# Substitutions in a minibinder against an ATP-binding domain-containing protein

The target was an ATP-binding domain-containing protein from Actinomycetes.

Target sequence: MRMRSLGGDGPEVTYVPCDLADTLERADDVVDGLLGDWRPEDIALLTTGSRHDEQVSRQDLLGQDGYWDTFWDEDQVFYGHVLGFKGLERKVVVLAANESGERERSRERLYVGLSRATDKLVVVGPPDLVTAIGGPEVAKRLGIDEALRQKN

Starting binder sequence: MSLAEKKRALLRFMERLLRRYPYIGSEEASYAFFDFLDSIGVDVEHPDFFDLDRLFDEEYKAHWLRRNQ

Predicted starting complex, target first:
Amino acid sequence: MRMRSLGGDGPEVTYVPCDLADTLERADDVVDGLLGDWRPEDIALLTTGSRHDEQVSRQDLLGQDGYWDTFWDEDQVFYGHVLGFKGLERKVVVLAANESGERERSRERLYVGLSRATDKLVVVGPPDLVTAIGGPEVAKRLGIDEALRQKN
Amino acid sequence: MSLAEKKRALLRFMERLLRRYPYIGSEEASYAFFDFLDSIGVDVEHPDFFDLDRLFDEEYKAHWLRRNQ
């Protein structure tokens, strides 16, 4: 019996390739599709790079306390940064790998994001950057080569 | 250092960290944690990384929940 771990017996894992500039829009499309099968409170969209506009808007409108109340509310998709979400989890995570990896700690940010989902993880981002940041084992677990073949 | 010694060092570090960052969601606490791991020679590829990362997450969440009872 395998223990739950990053990419082990944990969540279902899928990968959606895109260009870096499109990563957040593609992640939004994935969330929209997931809402057909999952409740909003089951889903978090997490970024490794710049914050999603919905996170910014909630923080500006609601303040930090009000923004975090949206995590506990039963009717809202949560929008956050992977490092702000460390120690938390949701059933379904859409991880937007929206950074080039030039800043320090890009590998740690990606690894934290990969372990936030209990049931389903969708990683969205540029295949060359996710591979460079995460390394060959992460690329293999995400099925990056297979996903690129099916993009045809 | 053994994994057990690393865990004890992490817990001592976290006593100080959580006084400064008592609320979950702190990016600064996460970066301080990564700096701590560097100080004991543990990067993401080190075999002890995930055990220490899990311990950090569990202790941080437990601390935060105790404060918000």

All structures and binding outcomes here were computed predictions, not measurements.

## E27K and F34V

In binder helix 2, E27 lay against target L83, while F34 contacted target L83, R105, E108 and V112. The double mutant ranked far worse and was discarded. K27 kept target L83 and added H81, but V34 lost L83 and V112. Valine was probably too short to cover this hydrophobic patch, although the charge reversal may also have mattered.

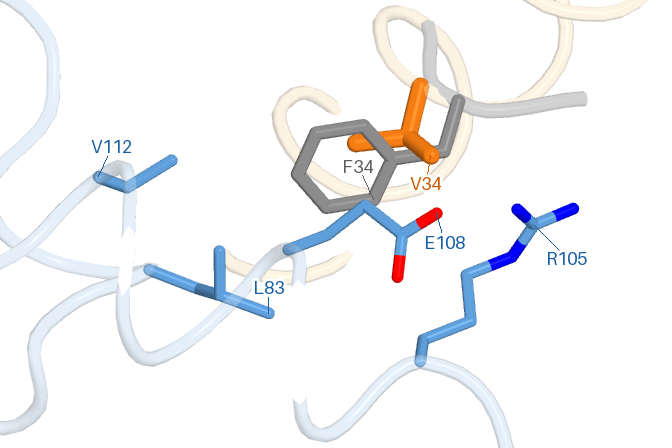
F34V beside target L83, R105, E108 and V112, with the old side chain gray, the new one orange and target residues blue. Dashes in these pictures mark polar contacts in a single prediction; the text counts only contacts that most of the models share.

## S30R, D35Y, E45L and D53Q

Binder S30 hydrogen-bonded to the backbone of target L83, and binder D35, E45 and D53 formed salt bridges with target R105, R107 and K86, respectively. This mutant ranked far worse, so the parent sequence stayed. No reliable binding geometry emerged. Removing acids that faced a basic surface was a plausible cause, as was crowding by R30.

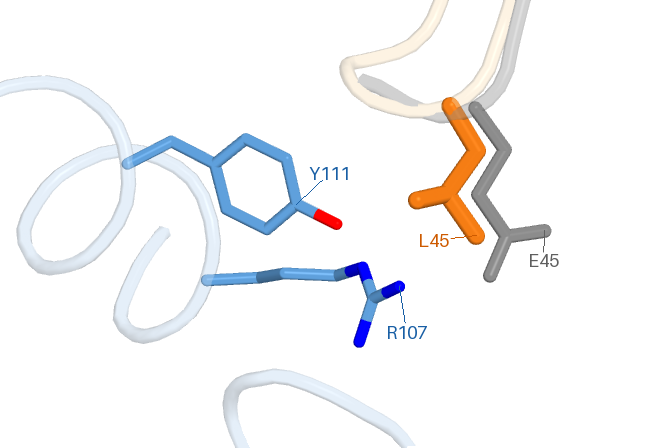
E45L overlaid on the parent pose, near target R107 and Y111.

## F49W and F50Y

In binder helix 3, F49 had no stable target contact, and F50 rested on target Y111. Ranking better, the mutant became the parent sequence. W49 took over the contact with target Y111, Y50 made no lasting contact, and binder D53 gained a salt bridge to target R116. The larger indole may have covered the target's tyrosine more effectively.

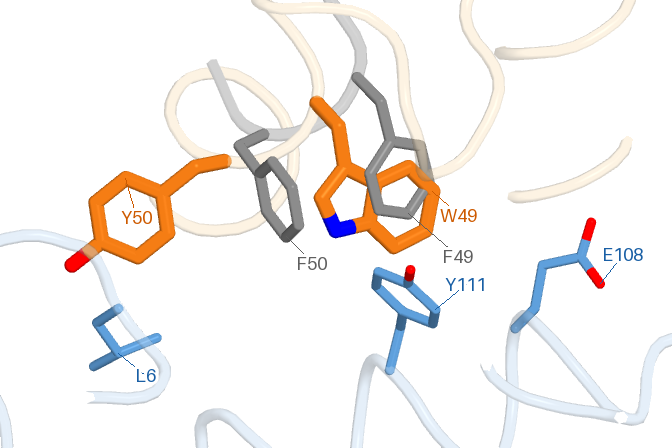
F49W and F50Y with target L6, E108 and Y111.

## K6R, S26A and K61F

Binder K6, in helix 1, had no persistent contact, while S26 grazed target L83 and K61 grazed target G87. The combination ranked better and was carried forward. R6 remained uninvolved, A26 met target G84 and K86, and F61 covered target G87 and L88, which binder I24 released. Binder Y50 reached target S115, while S30 lost its hydrogen bond. Nonpolar packing around the target's 86–88 loop likely helped.

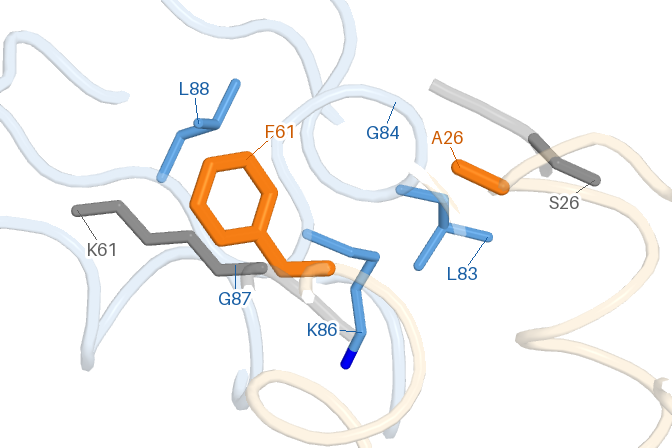
K61F and S26A with target L83, G84, K86, G87 and L88.

## S30E and F34L

Binder S30 and F34 both touched target L83, with F34 extending to target R105, E108 and V112. The pair ranked far worse than the parent sequence and was dropped. The complex could not be modelled with confidence. A charge beside the target's leucine, loss of the aromatic ring, or both could have been responsible.

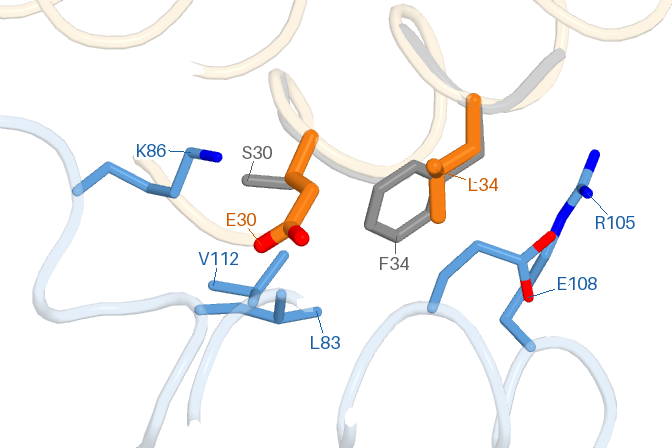
F34L and S30E overlaid on the parent pose, near target L83, K86, R105 and V112.

## F34Y, D38Q, R54H and D57Y

Besides altering binder F34, this mutant replaced salt-bridging residues: D38 paired with target R105, R54 with target E89, and D57 with target K86 and R116. It ranked far worse and was not kept. Its placement on the target was uncertain, leaving lost charge pairing and the added hydroxyl at position 34 as untested explanations.

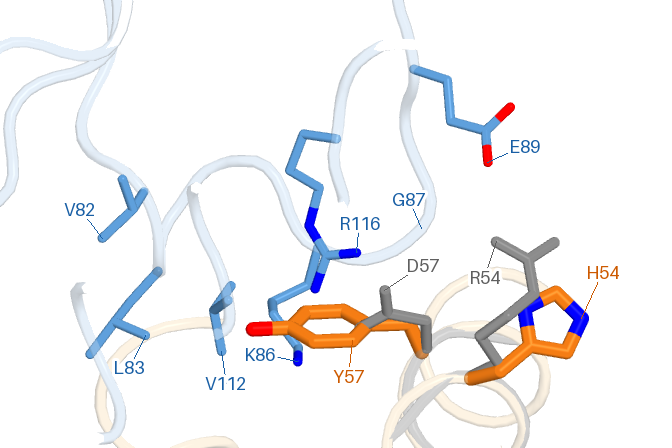
D57Y and R54H overlaid on the parent pose, near target K86, G87, E89 and R116.

## D53L, E59T, L65K and N68H

Binder D53 formed salt bridges with target K86 and R116, whereas E59, L65 and N68 lacked steady contacts. A better ranking made this the new parent sequence. L53 settled against target V112, H68 brushed target D65, and T59 and K65 stayed unengaged. Binder Y50 gained contact with target M3 and a hydrogen bond to the Y111 backbone, while binder D57 lost its bridge to target K86. Hydrophobic packing at position 53 may have outweighed the lost charge pairs, though it was not tested alone.

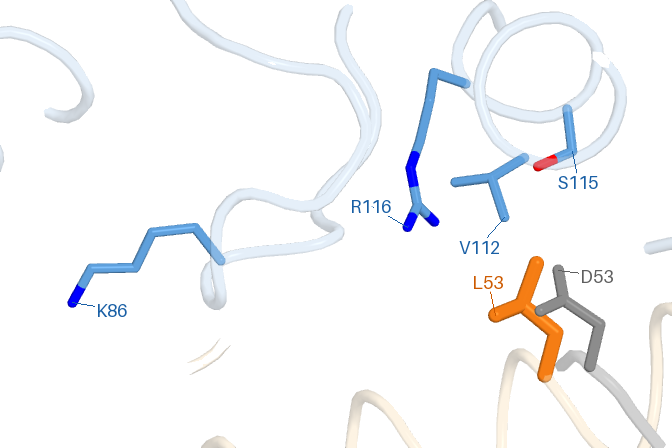
D53L among target K86, V112, S115 and R116.

## V44M and L53I

Binder V44, in the loop between helices 2 and 3, sat against target R107, E108 and Y111, and L53 touched target V112. These substitutions ranked far worse, and neither was retained. M44 kept the same partners, but I53 scarcely reached target V112, and binder Y50 lost its hydrogen bond. Isoleucine's branching near the backbone, or methionine's length, may have disturbed the seating of helix 3.

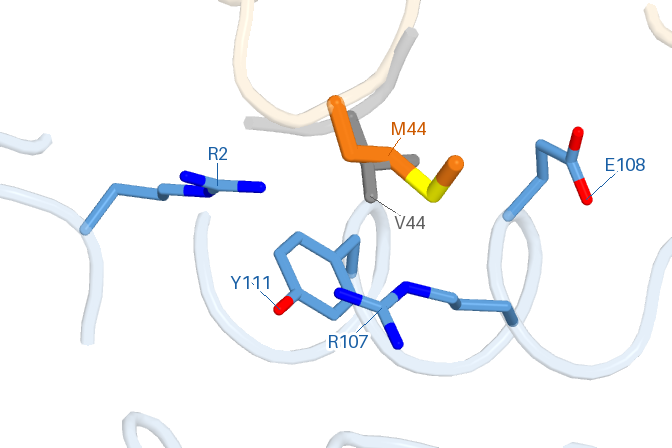
V44M with target R2, R107, E108 and Y111.

## F34L, V44L and R54F

Binder F34 spanned target L83 to V112, V44 adjoined target R107, E108 and Y111, and R54 touched target M1 and paired with E89. The mutant ranked worse, leaving the parent sequence in place. L34 gained a backbone hydrogen bond to target R105 but lost L83 and V112, as valine had. L44 kept its partners, and F54 moved to target S115. Reduced hydrophobic coverage at position 34 was again a likely contributor.

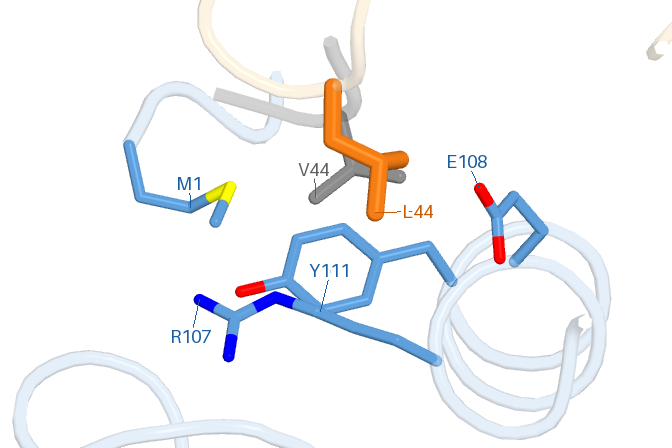
V44L with target M1, R107, E108 and Y111.

## Y50L and R54I

Binder Y50 lay along target M1, R2, M3, Y111 and S115, hydrogen-bonding to the Y111 backbone, while R54 paired with target E89. The ranking was essentially unchanged, and the parent sequence was kept. L50 only skimmed target S115, and I54 had no steady partner. The lost contacts were either dispensable or offset by new ones, including binder W49 on target V112 and a hydrogen bond from binder E27 to target H81.

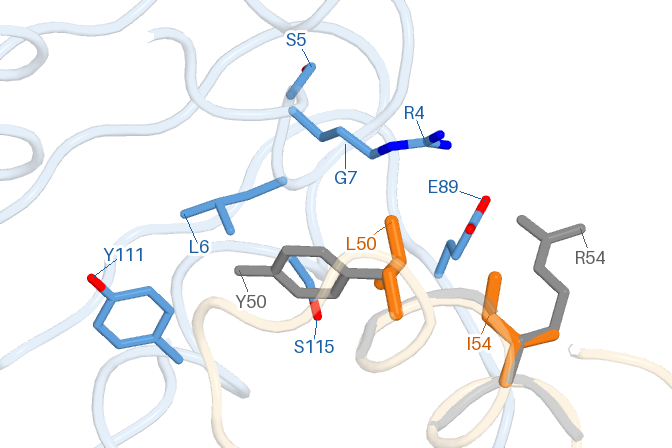
Y50L and R54I with target R4, E89, Y111 and S115.

## D48A and D51E

Early in binder helix 3, D48 had no stable contact and D51 only brushed target R2. This mutant ranked about level with the parent sequence and was not adopted. Neither new residue engaged the target, suggesting that both positions were peripheral.

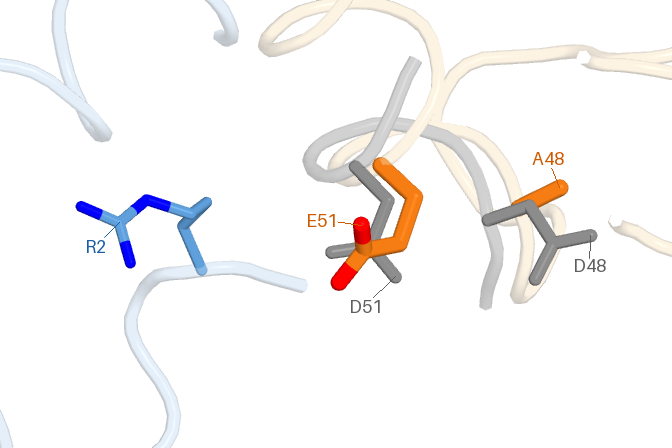
D51E and D48A, with target R2.

## V44F and Y50F

Binder V44 and Y50 both touched target Y111, with Y50 also bonding to its backbone. The mutant ranked far worse and was set aside. F44 kept valine's partners, and F50 met target R4, Y111 and S115 without the hydrogen bond. Binder E45 lost its bridge to target R107, and binder W49 left target E108. Since the Y50L mutant had tolerated losing that hydrogen bond, bulk at position 44 was the likelier cause.

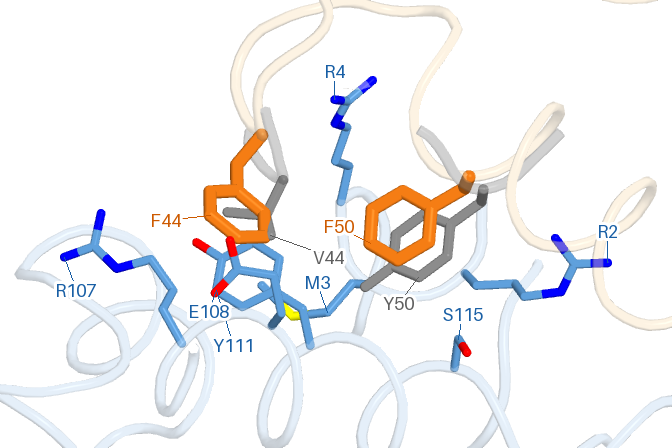
Y50F and V44F with target R4, R107, E108, Y111 and S115.

## A26R and F56S

Binder A26 touched target G84, while F56 by now had no steady contact. Together the substitutions ranked better and entered the parent sequence. The binder shifted: R26 stretched along target W68, G84, K86 and L88 and hydrogen-bonded to the K86 backbone, while S56 also bonded to target K86. Binder S30 regained its bond to target L83. Arginine's long stem and polar tip probably suited this loop's mix of nonpolar surface and exposed backbone, though serine or the shift could share the credit.

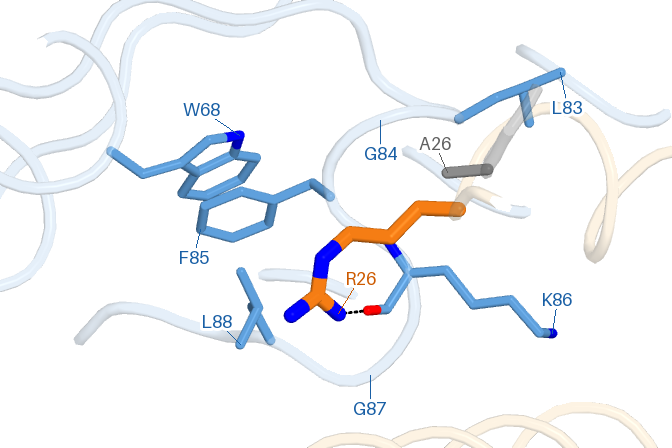
A26R with target W68, G84, K86 and L88.

## E27Q, S30R, F34Q and Y60F

Binder E27, S30 and F34 converged on target L83, and Y60 leaned on target K86. The resulting mutant ranked far worse, and the parent sequence stood. No dependable pose was found. Bulk at position 30 and a polar residue at 34 plausibly spoiled the fit around target L83.

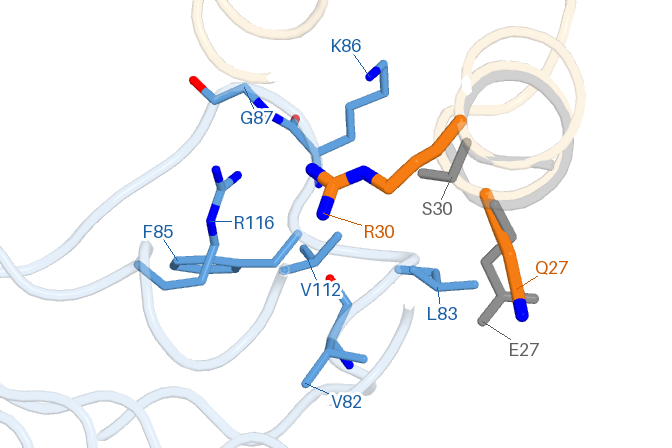
E27Q and S30R overlaid on the parent pose, near target V82, L83 and K86.

## F33M, Y50T, S56A and F61W

Binder F33 grazed target K86, S56 hydrogen-bonded to it, Y50 engaged target Y111 and S115, and F61 contacted target W72 and L88. Ranked far worse, this mutant was abandoned. M33 changed little, while T50 and A56 lost their contacts. W61 exchanged target W72 for W68 and bonded to the K86 backbone, and binder R26 lost target L88. The larger ring may have competed with R26, compounding the other losses.

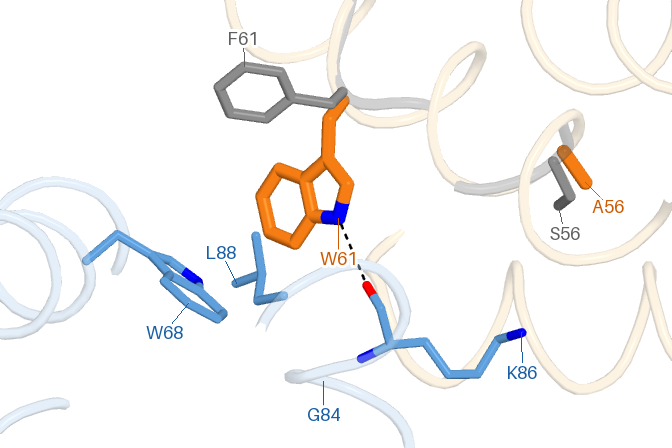
F61W and S56A with target W68, G84, K86 and L88, the old binder overlaid on the new pose.

## E45F, Y50F and L53I

Binder E45 paired with target R107, Y50 bonded to target Y111, and L53 rested on target V112. The outcome was a far worse ranking, with no change of parent sequence. The model gave no trustworthy arrangement. Losing the salt bridge may have hurt, and Y50F and L53I had each appeared in poorly ranked mutants before.

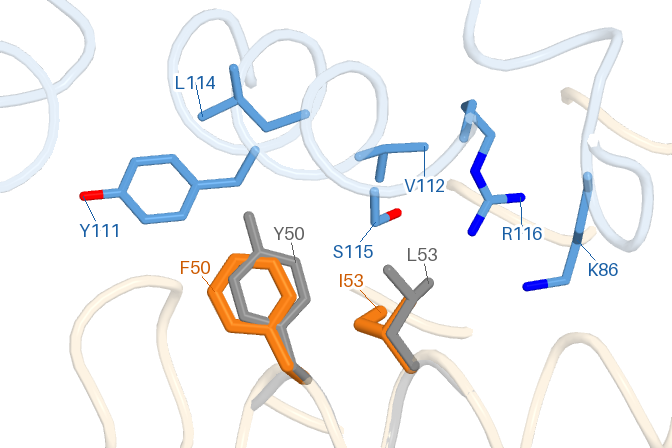
Y50F and L53I overlaid on the parent pose, near target Y111, V112, S115 and R116.

## R26L, F34H, E45Y and D57H

Binder R26 gripped the target's K86 loop, F34 covered target L83 and V112, E45 paired with target R107, and D57 again bridged target K86 and R116. This mutant ranked far worse and was rejected. Its binding mode was unresolved, so the effects of these widely spaced substitutions could not be separated.

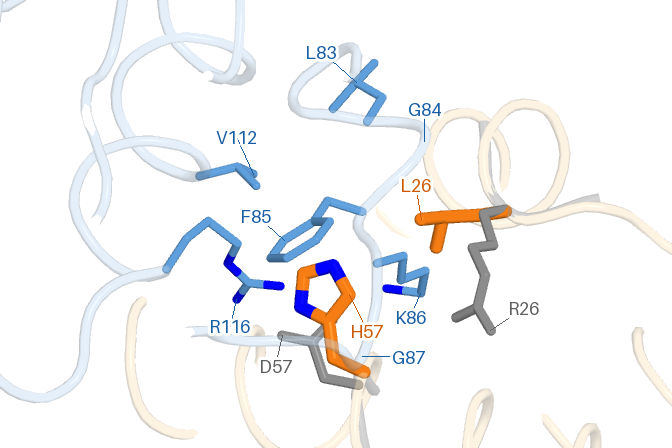
R26L and D57H overlaid on the parent pose, near target G84, K86, G87 and R116.

## What the predictions favored

The best design was the A26R and F56S mutant, which ranked far better than the start and had a confidently predicted interface. It carried K6R, S26R, F49W, F50Y, D53L, F56S, E59T, K61F, L65K and N68H.

Final binder sequence: MSLAERKRALLRFMERLLRRYPYIGREEASYAFFDFLDSIGVDVEHPDWYDLLRLSDETYFAHWKRRHQ

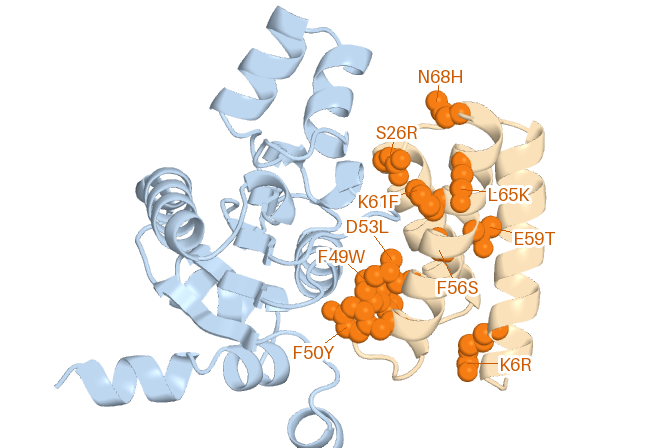
The final complex, with the target pale blue, the binder pale orange and side chains differing from the start as orange spheres.

The predictions favored a hydrophobic center: binder F34 across target L83 and V112, leucine at 53 on target V112, and compact V44 and aromatic W49 against target Y111. Binder Y31 and a small polar S30 flanked target L83. The target's K86 loop suited arginine at binder position 26, serine at 56 and phenylalanine at 61, with binder F61 and W64 covering target W72. Acids complemented the basic rim: binder D35 and D38 for target R105, E45 for R107, and D57 for K86 and R116.

The predictions disfavored mutants that replaced binder F34, enlarged positions 30 or 44, placed isoleucine at 53, or removed those rim acids. Binder positions 48 and 51 appeared tolerant, as did 50 and 54 in one pairing. Because every mutant combined substitutions, these preferences remained inferences about predicted binding.